Q: The target is a 4Fe-4S dicluster domain-containing protein from a Thermoplasmata archaeon, possibly just one domain of it, and the binder is a nanobody. Residues are numbered sequentially along each chain.
Target sequence: MRSVDVKVQTEKCTGCRHCFDVCPVNVFVMHIRTEFPDVIDDAEVAAKFQFRAEKSVAEHGPDCILCNACLTECEGSCITIWDDEGKTYQSVYK
Starting binder: QVQLQESGGGLVQAGGSLRLSCAASGRTDSIHMMGWFRQAPGKEREFVAAIFISRGLINYADSVKGRFTISRDNAKNTVYLQMNSLKPEDTAVYYCAATVPLPYYRKKMYWGQGTQVTVSS

In silico complex, binder last:
Amino acid sequence: MRSVDVKVQTEKCTGCRHCFDVCPVNVFVMHIRTEFPDVIDDAEVAAKFQFRAEKSVAEHGPDCILCNACLTECEGSCITIWDDEGKTYQSVYK
Amino acid sequence: QVQLQESGGGLVQAGGSLRLSCAASGRTDSIHMMGWFRQAPGKEREFVAAIFISRGLINYADSVKGRFTISRDNAKNTVYLQMNSLKPEDTAVYYCAATVPLPYYRKKMYWGQGTQVTVSS
Repeated sequence: MRSVDVKVQTEKCTGCRHCFDVCPVNVFVMHIRTEFPDVIDDAEVAAKFQFRAEKSVAEHGPDCILCNACLTECEGSCITIWDDEGKTYQSVYK
Repeated sequence: QVQLQESGGGLVQAGGSLRLSCAASGRTDSIHMMGWFRQAPGKEREFVAAIFISRGLINYADSVKGRFTISRDNAKNTVYLQMNSLKPEDTAVYYCAATVPLPYYRKKMYWGQGTQVTVSS
């Protein structure tokens, strides 16, 4: 059986920490943005939100419990989850 | 330390309703999330519904949306799961869970012992 996979689209991640804060099982780890020197922040997200000093990385994606809380809390709408049956869940910020 | 006690499980006919309760005790002032998971025989534990207290967010698994409702009594540190239009595939042990923050931005999940829900055809 395939494990759950979680990915953050780094150029859209504003560093808001919402996914990190809400996740009950510690899927996400915050990294300082200087670890991503070649990433250019997405212009459409930058028009709406301030980019901060950090980027989220889904280092523990296989631990995801499919609660989907991070998907509506991510202000950059940058999280995708694939469940163990291959179904895709895409973040949409509210 | 947080202790969780479930109640309200039992046997019910398909189409029926049950209401589960989960009371939290101990250091409940820092609870970040309270919710419900379930595990059918031979299957992995799966998410059902949760309230993410600090974010004011309620989420449901797709399989229960429109049929199950989670609610919380803040004064009693208790969450409820109202289960309507029950189906045989809802048969499982239902576990209450709570998340509490730890130092250095970590989290700990506490689990109840579970309550059996059986939906007969």
What stands out at the site on the target?

A: E73, a negatively charged residue close to a greasy patch that includes V22, P24 and A69. In the starting model, the binder's R55 forms a salt bridge with E73, while its F52 and L57 cover greasy surface. Its CDR3 runs past the target's F20 to P24. Everything here about structure and binding comes from computation, not from measurement.

Q: The first reference is that starting binder. What if a candidate carries R55→N and N59→R in CDR2, plus Y105→L in CDR3?

A: In the reference, R55 pairs with E73 and also touches H18 and V22. N59 hydrogen-bonds to the backbone of C67 and N68, and Y105 packs against F20. The trio is predicted to weaken binding greatly, so the reference stays. The model finds no dependable placement for the new side chains. Losing the positive charge opposite E73 may contribute, but the three replacements can't be separated.

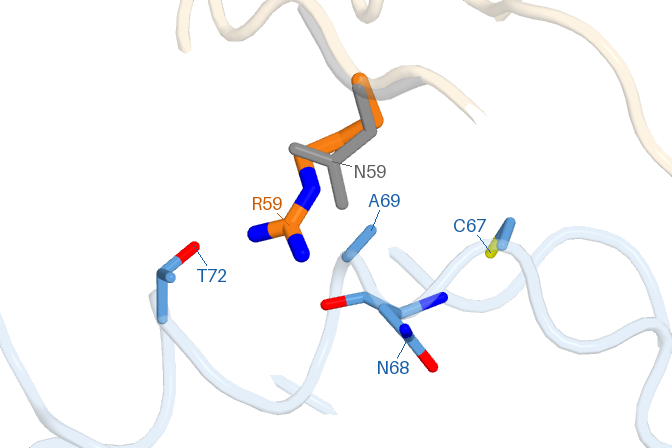
N59→R on the binder, laid onto the earlier design's pose, with the old side chain gray, the new one orange and the target's C67, N68, A69 and T72 blue. Each close-up shows one of several predicted models, with close polar atoms joined by dashes; only those that persist from model to model count as bonds in the text.

Q: And L57→F alone, in CDR2?

A: L57 rests on the target's A69 and E73. Predicted binding is much weaker with phenylalanine, and the reference is kept. No trustworthy pose emerges, so there are no new contacts to read. A likely reason is size: the bulkier ring may not fit where leucine does.

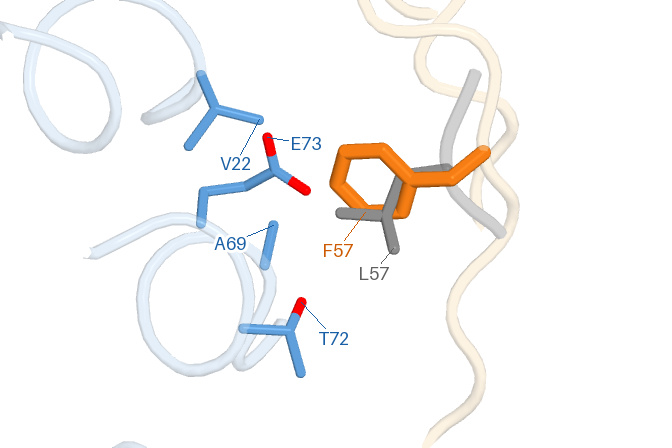
L57→F on the binder, near the target's V22, A69, T72 and E73.

Q: What about F52→R, also in CDR2?

A: F52 sits on V22, P24, C67 and A69 of the target. The replacement is predicted to weaken binding greatly and is dropped. Arginine's position can't be modelled with confidence. Its charge probably suits this greasy patch poorly.

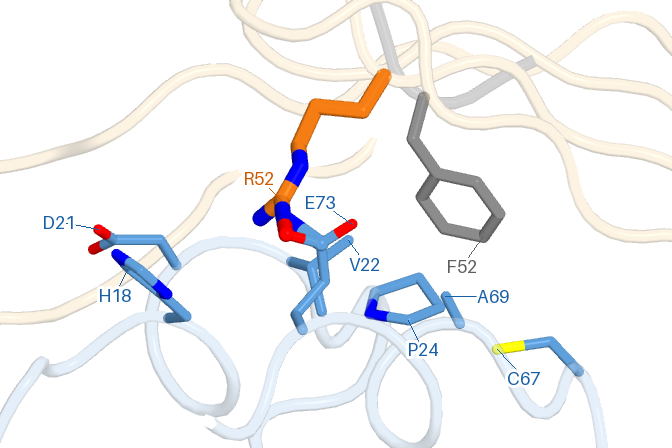
F52→R on the binder, with the target's H18, D21, V22, P24, C67, A69 and E73.

Q: Would the gentler F52→Y, which keeps an aromatic ring, behave differently?

A: The same four target residues are at stake. Again, predicted binding is far weaker, and F52 remains in the reference. The tyrosine has no reliable modelled position either. The added hydroxyl, a polar group placed against greasy surface, is a plausible cause.

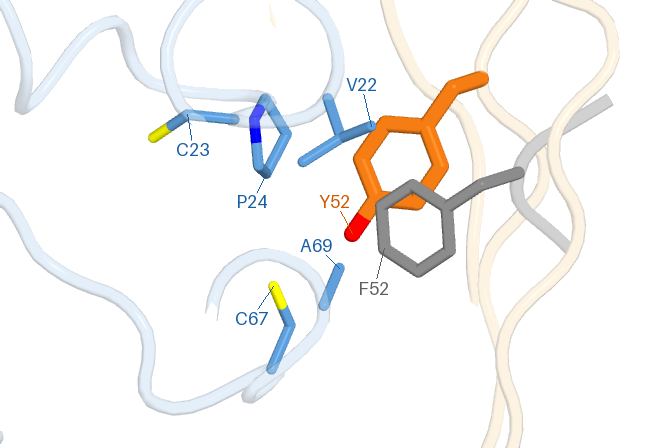
F52→Y on the binder, near the target's V22, C23, P24, C67 and A69.

Q: Take P101→R in CDR3. What does that do?

A: P101 has no lasting contact with the target. The candidate is predicted to strengthen binding, so R101 enters the reference. Yet R101 makes no steady contact itself. Elsewhere on the binder, H32 now packs on V22, and K107 adds a hydrogen bond to the backbone of D21. The contacts don't show how R101 would bring this about.

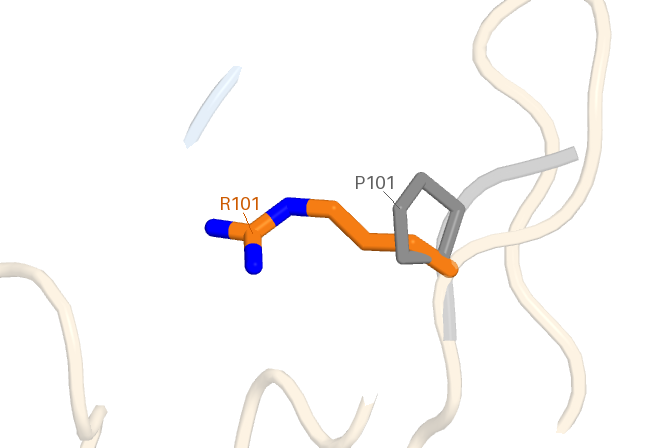
P101→R on the binder, with no target residue close enough to be drawn.

Q: With R101 in place, what happens if F52→Y is tried again?

A: F52 still covers V22, P24, C67 and A69. Predicted binding is much weaker this time too, and the reference is unchanged. Here Y52 is placed confidently and touches all four residues. H32 and E44 even gain hydrogen bonds, to the backbone of the target's D21 and R2. The contact list therefore doesn't explain the loss, though the cost of burying a hydroxyl remains a fair inference.

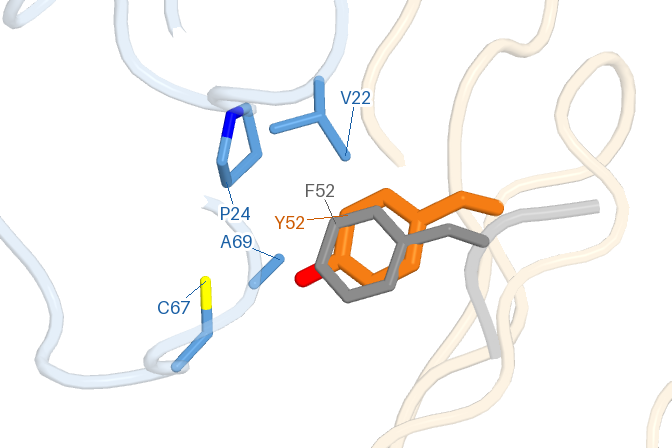
F52→Y on the binder carrying R101, near the target's V22, P24, C67 and A69.

Q: Suppose F52→Y comes with H32→N in CDR1 and Y105→R in CDR3?

A: H32 hydrogen-bonds to the backbone of V22 and packs on that residue, F52 covers its greasy patch, and Y105 leans on F20. Together, the replacements are predicted to weaken binding greatly, so none is carried forward. All three new side chains lack a believable position. F52→Y alone already has this effect on the same reference, so the candidate says little about N32 or R105.

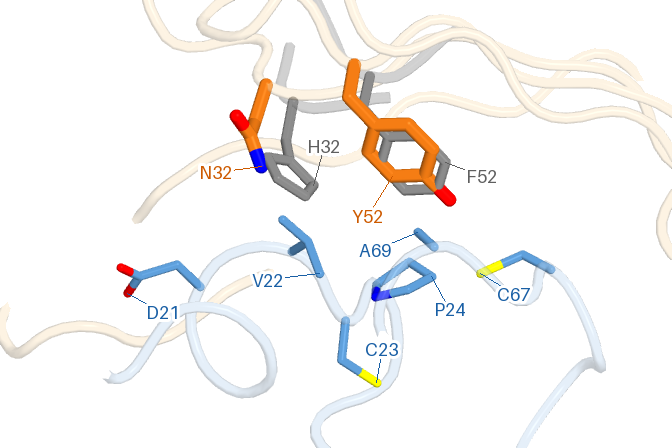
F52→Y and H32→N on the binder, with the target's D21, V22, C23, P24, C67 and A69.

Q: What does L57→T do?

A: L57 now packs on A69, T72 and E73 of the target. Predicted binding drops by a large margin, and leucine is retained. T57 keeps only a marginal contact with E73. R55 also stops packing on V22, and N59 loses its hydrogen bond to the backbone of N68. Threonine is smaller and more polar, so it probably covers the greasy surface less well.

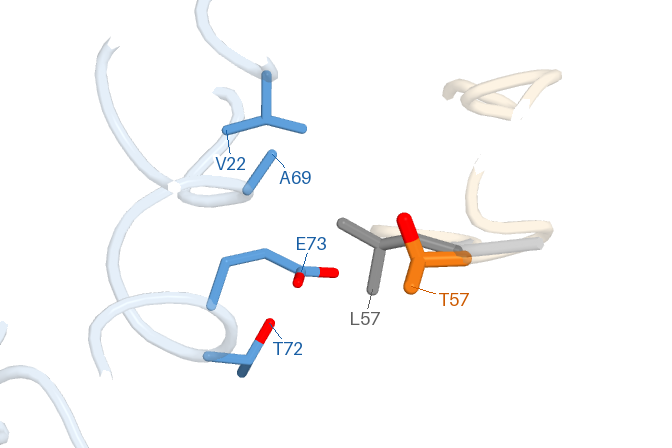
L57→T on the binder, near the target's V22, A69, T72 and E73.

Q: And F52→Y with Y105→F and K107→E?

A: F52 and Y105 have the contacts already described. K107 hydrogen-bonds to the backbone of F20, D21 and C23, packs on C23 and P24, and uses its own backbone to bond with N26. This candidate is predicted to bind far more weakly, leaving the reference as it was. The model can't settle any of the three. A negative charge at 107, near the target's D21, could hurt, but F52→Y may account for the whole drop.

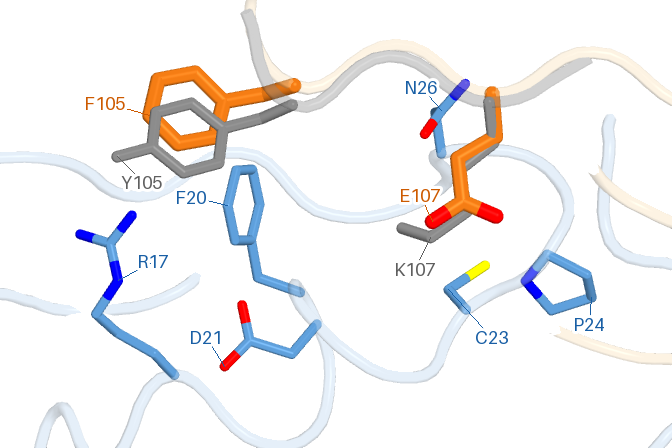
K107→E and Y105→F on the binder, laid onto the earlier design's pose, with the target's R17, F20, D21, C23, P24 and N26.

Q: What if R55→Y gives up the charge facing E73?

A: R55 packs on V22 and holds the salt bridge with E73. Even so, the replacement is predicted to strengthen binding, and Y55 joins the reference. Y55 packs on D21, V22 and E73, while L57 no longer packs on E73. The aromatic side chain may gain more from packing than the charge pair supplied.

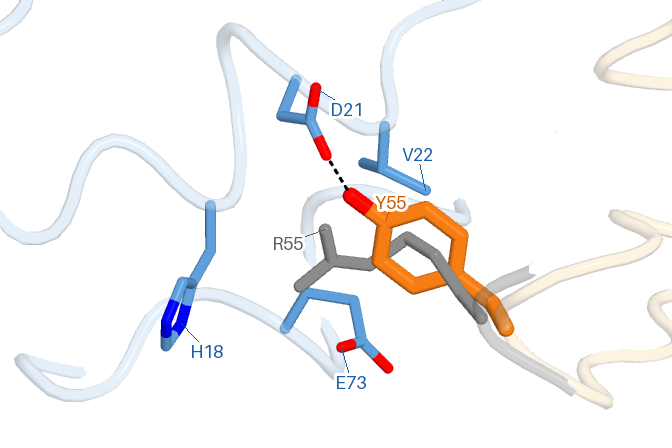
R55→Y on the binder, with the target's H18, D21, V22 and E73.

Q: Now Y55→H and N59→T in CDR2, with Y105→V in CDR3?

A: Y55 has its three packing partners, N59 its bonds to the backbone of C67 and N68, and Y105 its contact with F20. Predicted binding is essentially unchanged, so the reference stays. H55 touches only V22. T59 keeps the bond to C67 and packs on A69, and V105 still packs on F20. F47 gains I65, while T99 loses its hydrogen bond to the backbone of P24. Gains and losses may roughly cancel.

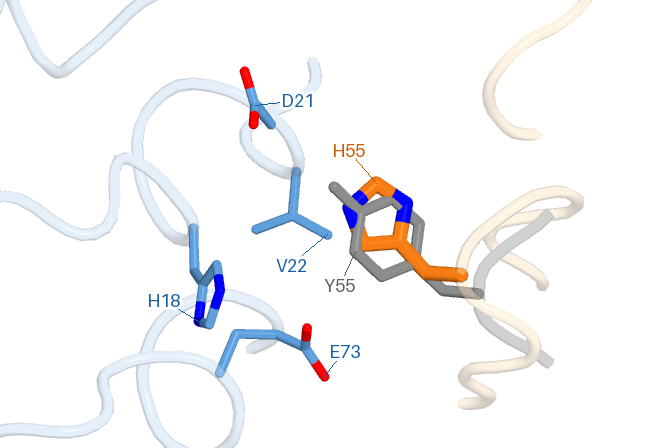
Y55→H on the binder, near the target's H18, D21, V22 and E73.

Q: What about S54→D, V100→I and R101→E?

A: S54 and V100 make no steady contact, and R101 has only a slight one with D21. There is hardly any shift in predicted binding, and the reference holds. None of the new side chains has a steady target contact, though Y55 gains a hydrogen bond to the backbone of D21. With so little contact to lose, a small effect is unsurprising.

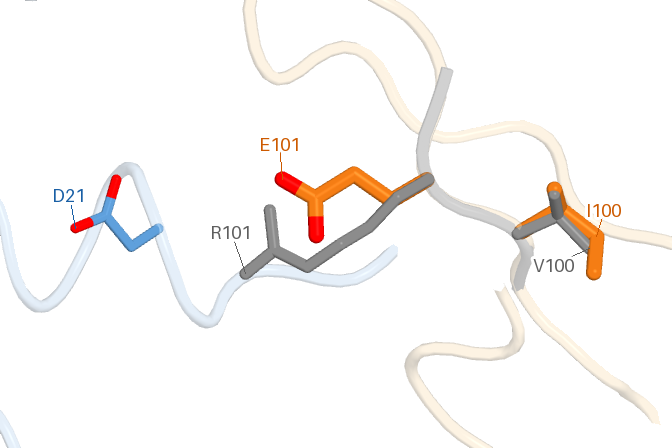
R101→E and V100→I on the binder, with the target's D21.

Q: And H32→F with M34→F in CDR1, plus Y55→I?

A: H32 bonds to the backbone of V22 and packs on V22 and P24. M34 touches nothing steadily, and Y55 packs on D21, V22 and E73. The candidate is predicted to bind about as well as the reference, which is kept. F32 retains only P24, I55 only E73, and F34 has no steady contact. F52 and T99 lose contacts with P24, while R101 gains a hydrogen bond to the backbone of D21. K107 swaps its backbone bond with N26 for side-chain contact with the same residue. Such exchanges may balance out.

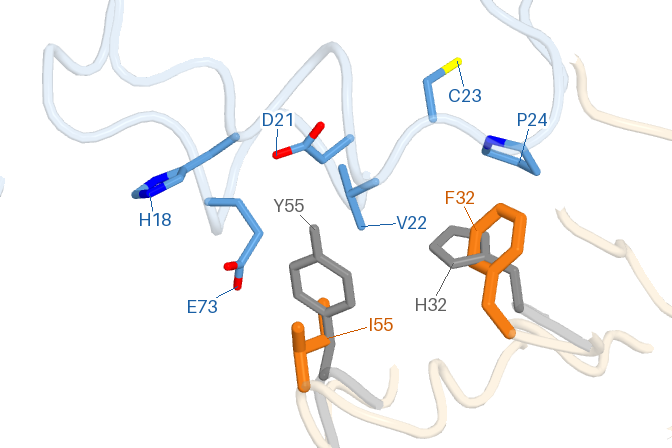
H32→F and Y55→I on the binder, near the target's H18, D21, V22, C23, P24 and E73.

Q: Does V100→I matter alone?

A: V100 has no steady target contact. Predicted binding stays level, and valine remains in the reference. I100 makes no steady contact either, although T99 loses its bond to the backbone of P24. The swap is small and greasy for greasy, which fits a muted result.

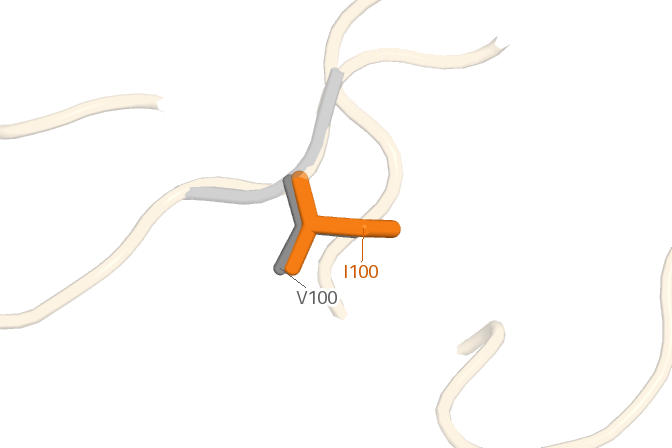
V100→I on the binder, with no target residue close enough to be drawn.

Q: Consider F52→L, L57→V and T99→W together.

A: F52 covers V22, P24, C67 and A69, L57 packs on A69, and T99 bonds to the backbone of P24 and packs on it. The trio is predicted to weaken binding greatly, and the reference stands. No new side chain has a confident position. Smaller groups at 52 and 57 may leave greasy surface uncovered, but the share due to W99 is unknown.

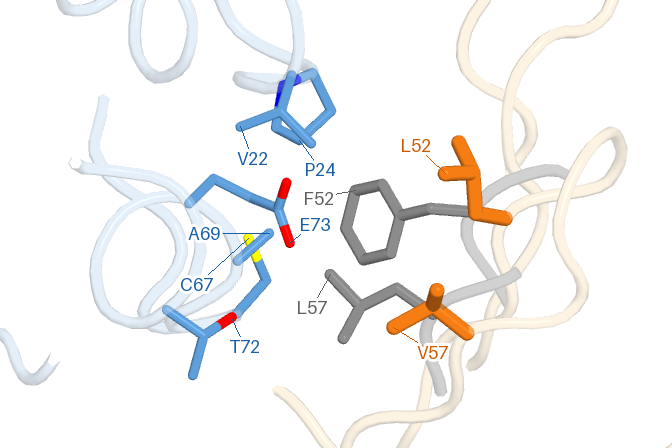
F52→L and L57→V on the binder, laid onto the earlier design's pose, with the target's V22, P24, C67, A69, T72 and E73.

Q: What if Y55→R restores the charge, alongside R106→K and K107→R?

A: Y55 packs on D21, V22 and E73, R106 only grazes N26, and K107 grips the backbone from F20 to C23. Predicted binding is weaker, so the reference is unchanged. R55 forms salt bridges with D21 and E73 and packs on V22. R107 drops F20 but reaches V25 and N26, and K106 changes little. E44 and R45 also lose their packing on M1. The new charge pairs apparently don't compensate, though no single replacement can be blamed.

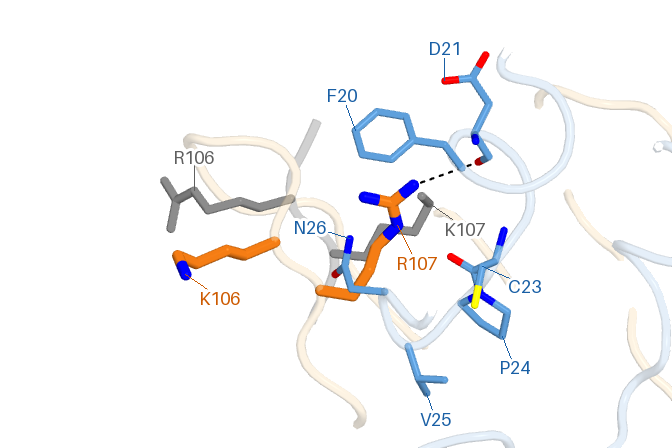
K107→R and R106→K on the binder, near the target's F20, D21, C23, P24, V25 and N26.

Q: And V100→I with Y105→N and K108→E, all in CDR3?

A: Y105 packs on F20, while V100 and K108 lack steady contacts. This candidate is predicted to strengthen binding, and all three replacements enter the reference. N105 still packs on F20 and adds a hydrogen bond to its backbone. R101 also gains one to the backbone of D21. I100 and E108 touch nothing steadily. Asparagine's polar side chain offers a plausible reason, but N105 and E108 were never tried apart.

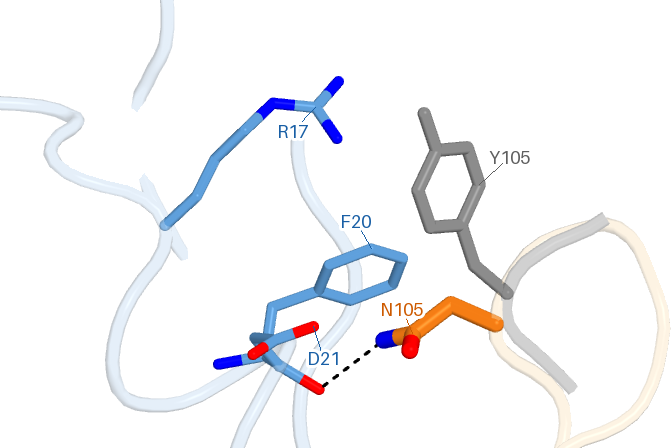
Y105→N on the binder, with the target's R17, F20 and D21.

Q: Which design is the overall best, then?

A: The one carrying R101, Y55, I100, N105 and E108. It is predicted to bind far more strongly than the starting binder.
Final binder: QVQLQESGGGLVQAGGSLRLSCAASGRTDSIHMMGWFRQAPGKEREFVAAIFISYGLINYADSVKGRFTISRDNAKNTVYLQMNSLKPEDTAVYYCAATIRLPYNRKEMYWGQGTQVTVSS

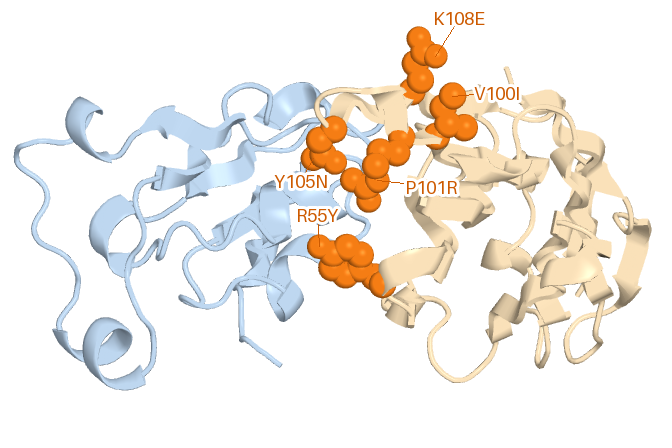
The whole final complex, with the target pale blue, the binder pale orange and the side chains that differ from the start shown as orange spheres.

Q: So what does this target want from a binder?

A: The predictions favor a greasy CDR2 core. Position 52 wants phenylalanine over V22, P24, C67 and A69: tyrosine and arginine each fare much worse alone, and leucine fails in company. Position 57 wants leucine, since phenylalanine and threonine both cost a great deal.

At 55, tyrosine is favored over arginine despite the nearby acids, D21 and E73. Histidine and isoleucine there leave predicted binding level, but only alongside other changes. N59 is worth keeping for its hydrogen bonds to the target's backbone. Threonine was tolerated there in a mixed candidate, while arginine appeared only in a failed one.

In CDR3, lysine at 107 suits the backbone around F20 to C23, though its replacements were never tested alone. Asparagine at 105 looks promising beside F20, with its credit shared. Arginine at 101 helps when it replaces proline, yet glutamate does about as well in a mixed candidate, so charge isn't an established reason. Position 100 accepts valine or isoleucine.

Above all, avoid polar or charged groups at 52 and a change of size at 57. A familiar contact list is no guarantee either: Y52 kept every contact of F52 and was still predicted to bind much more weakly.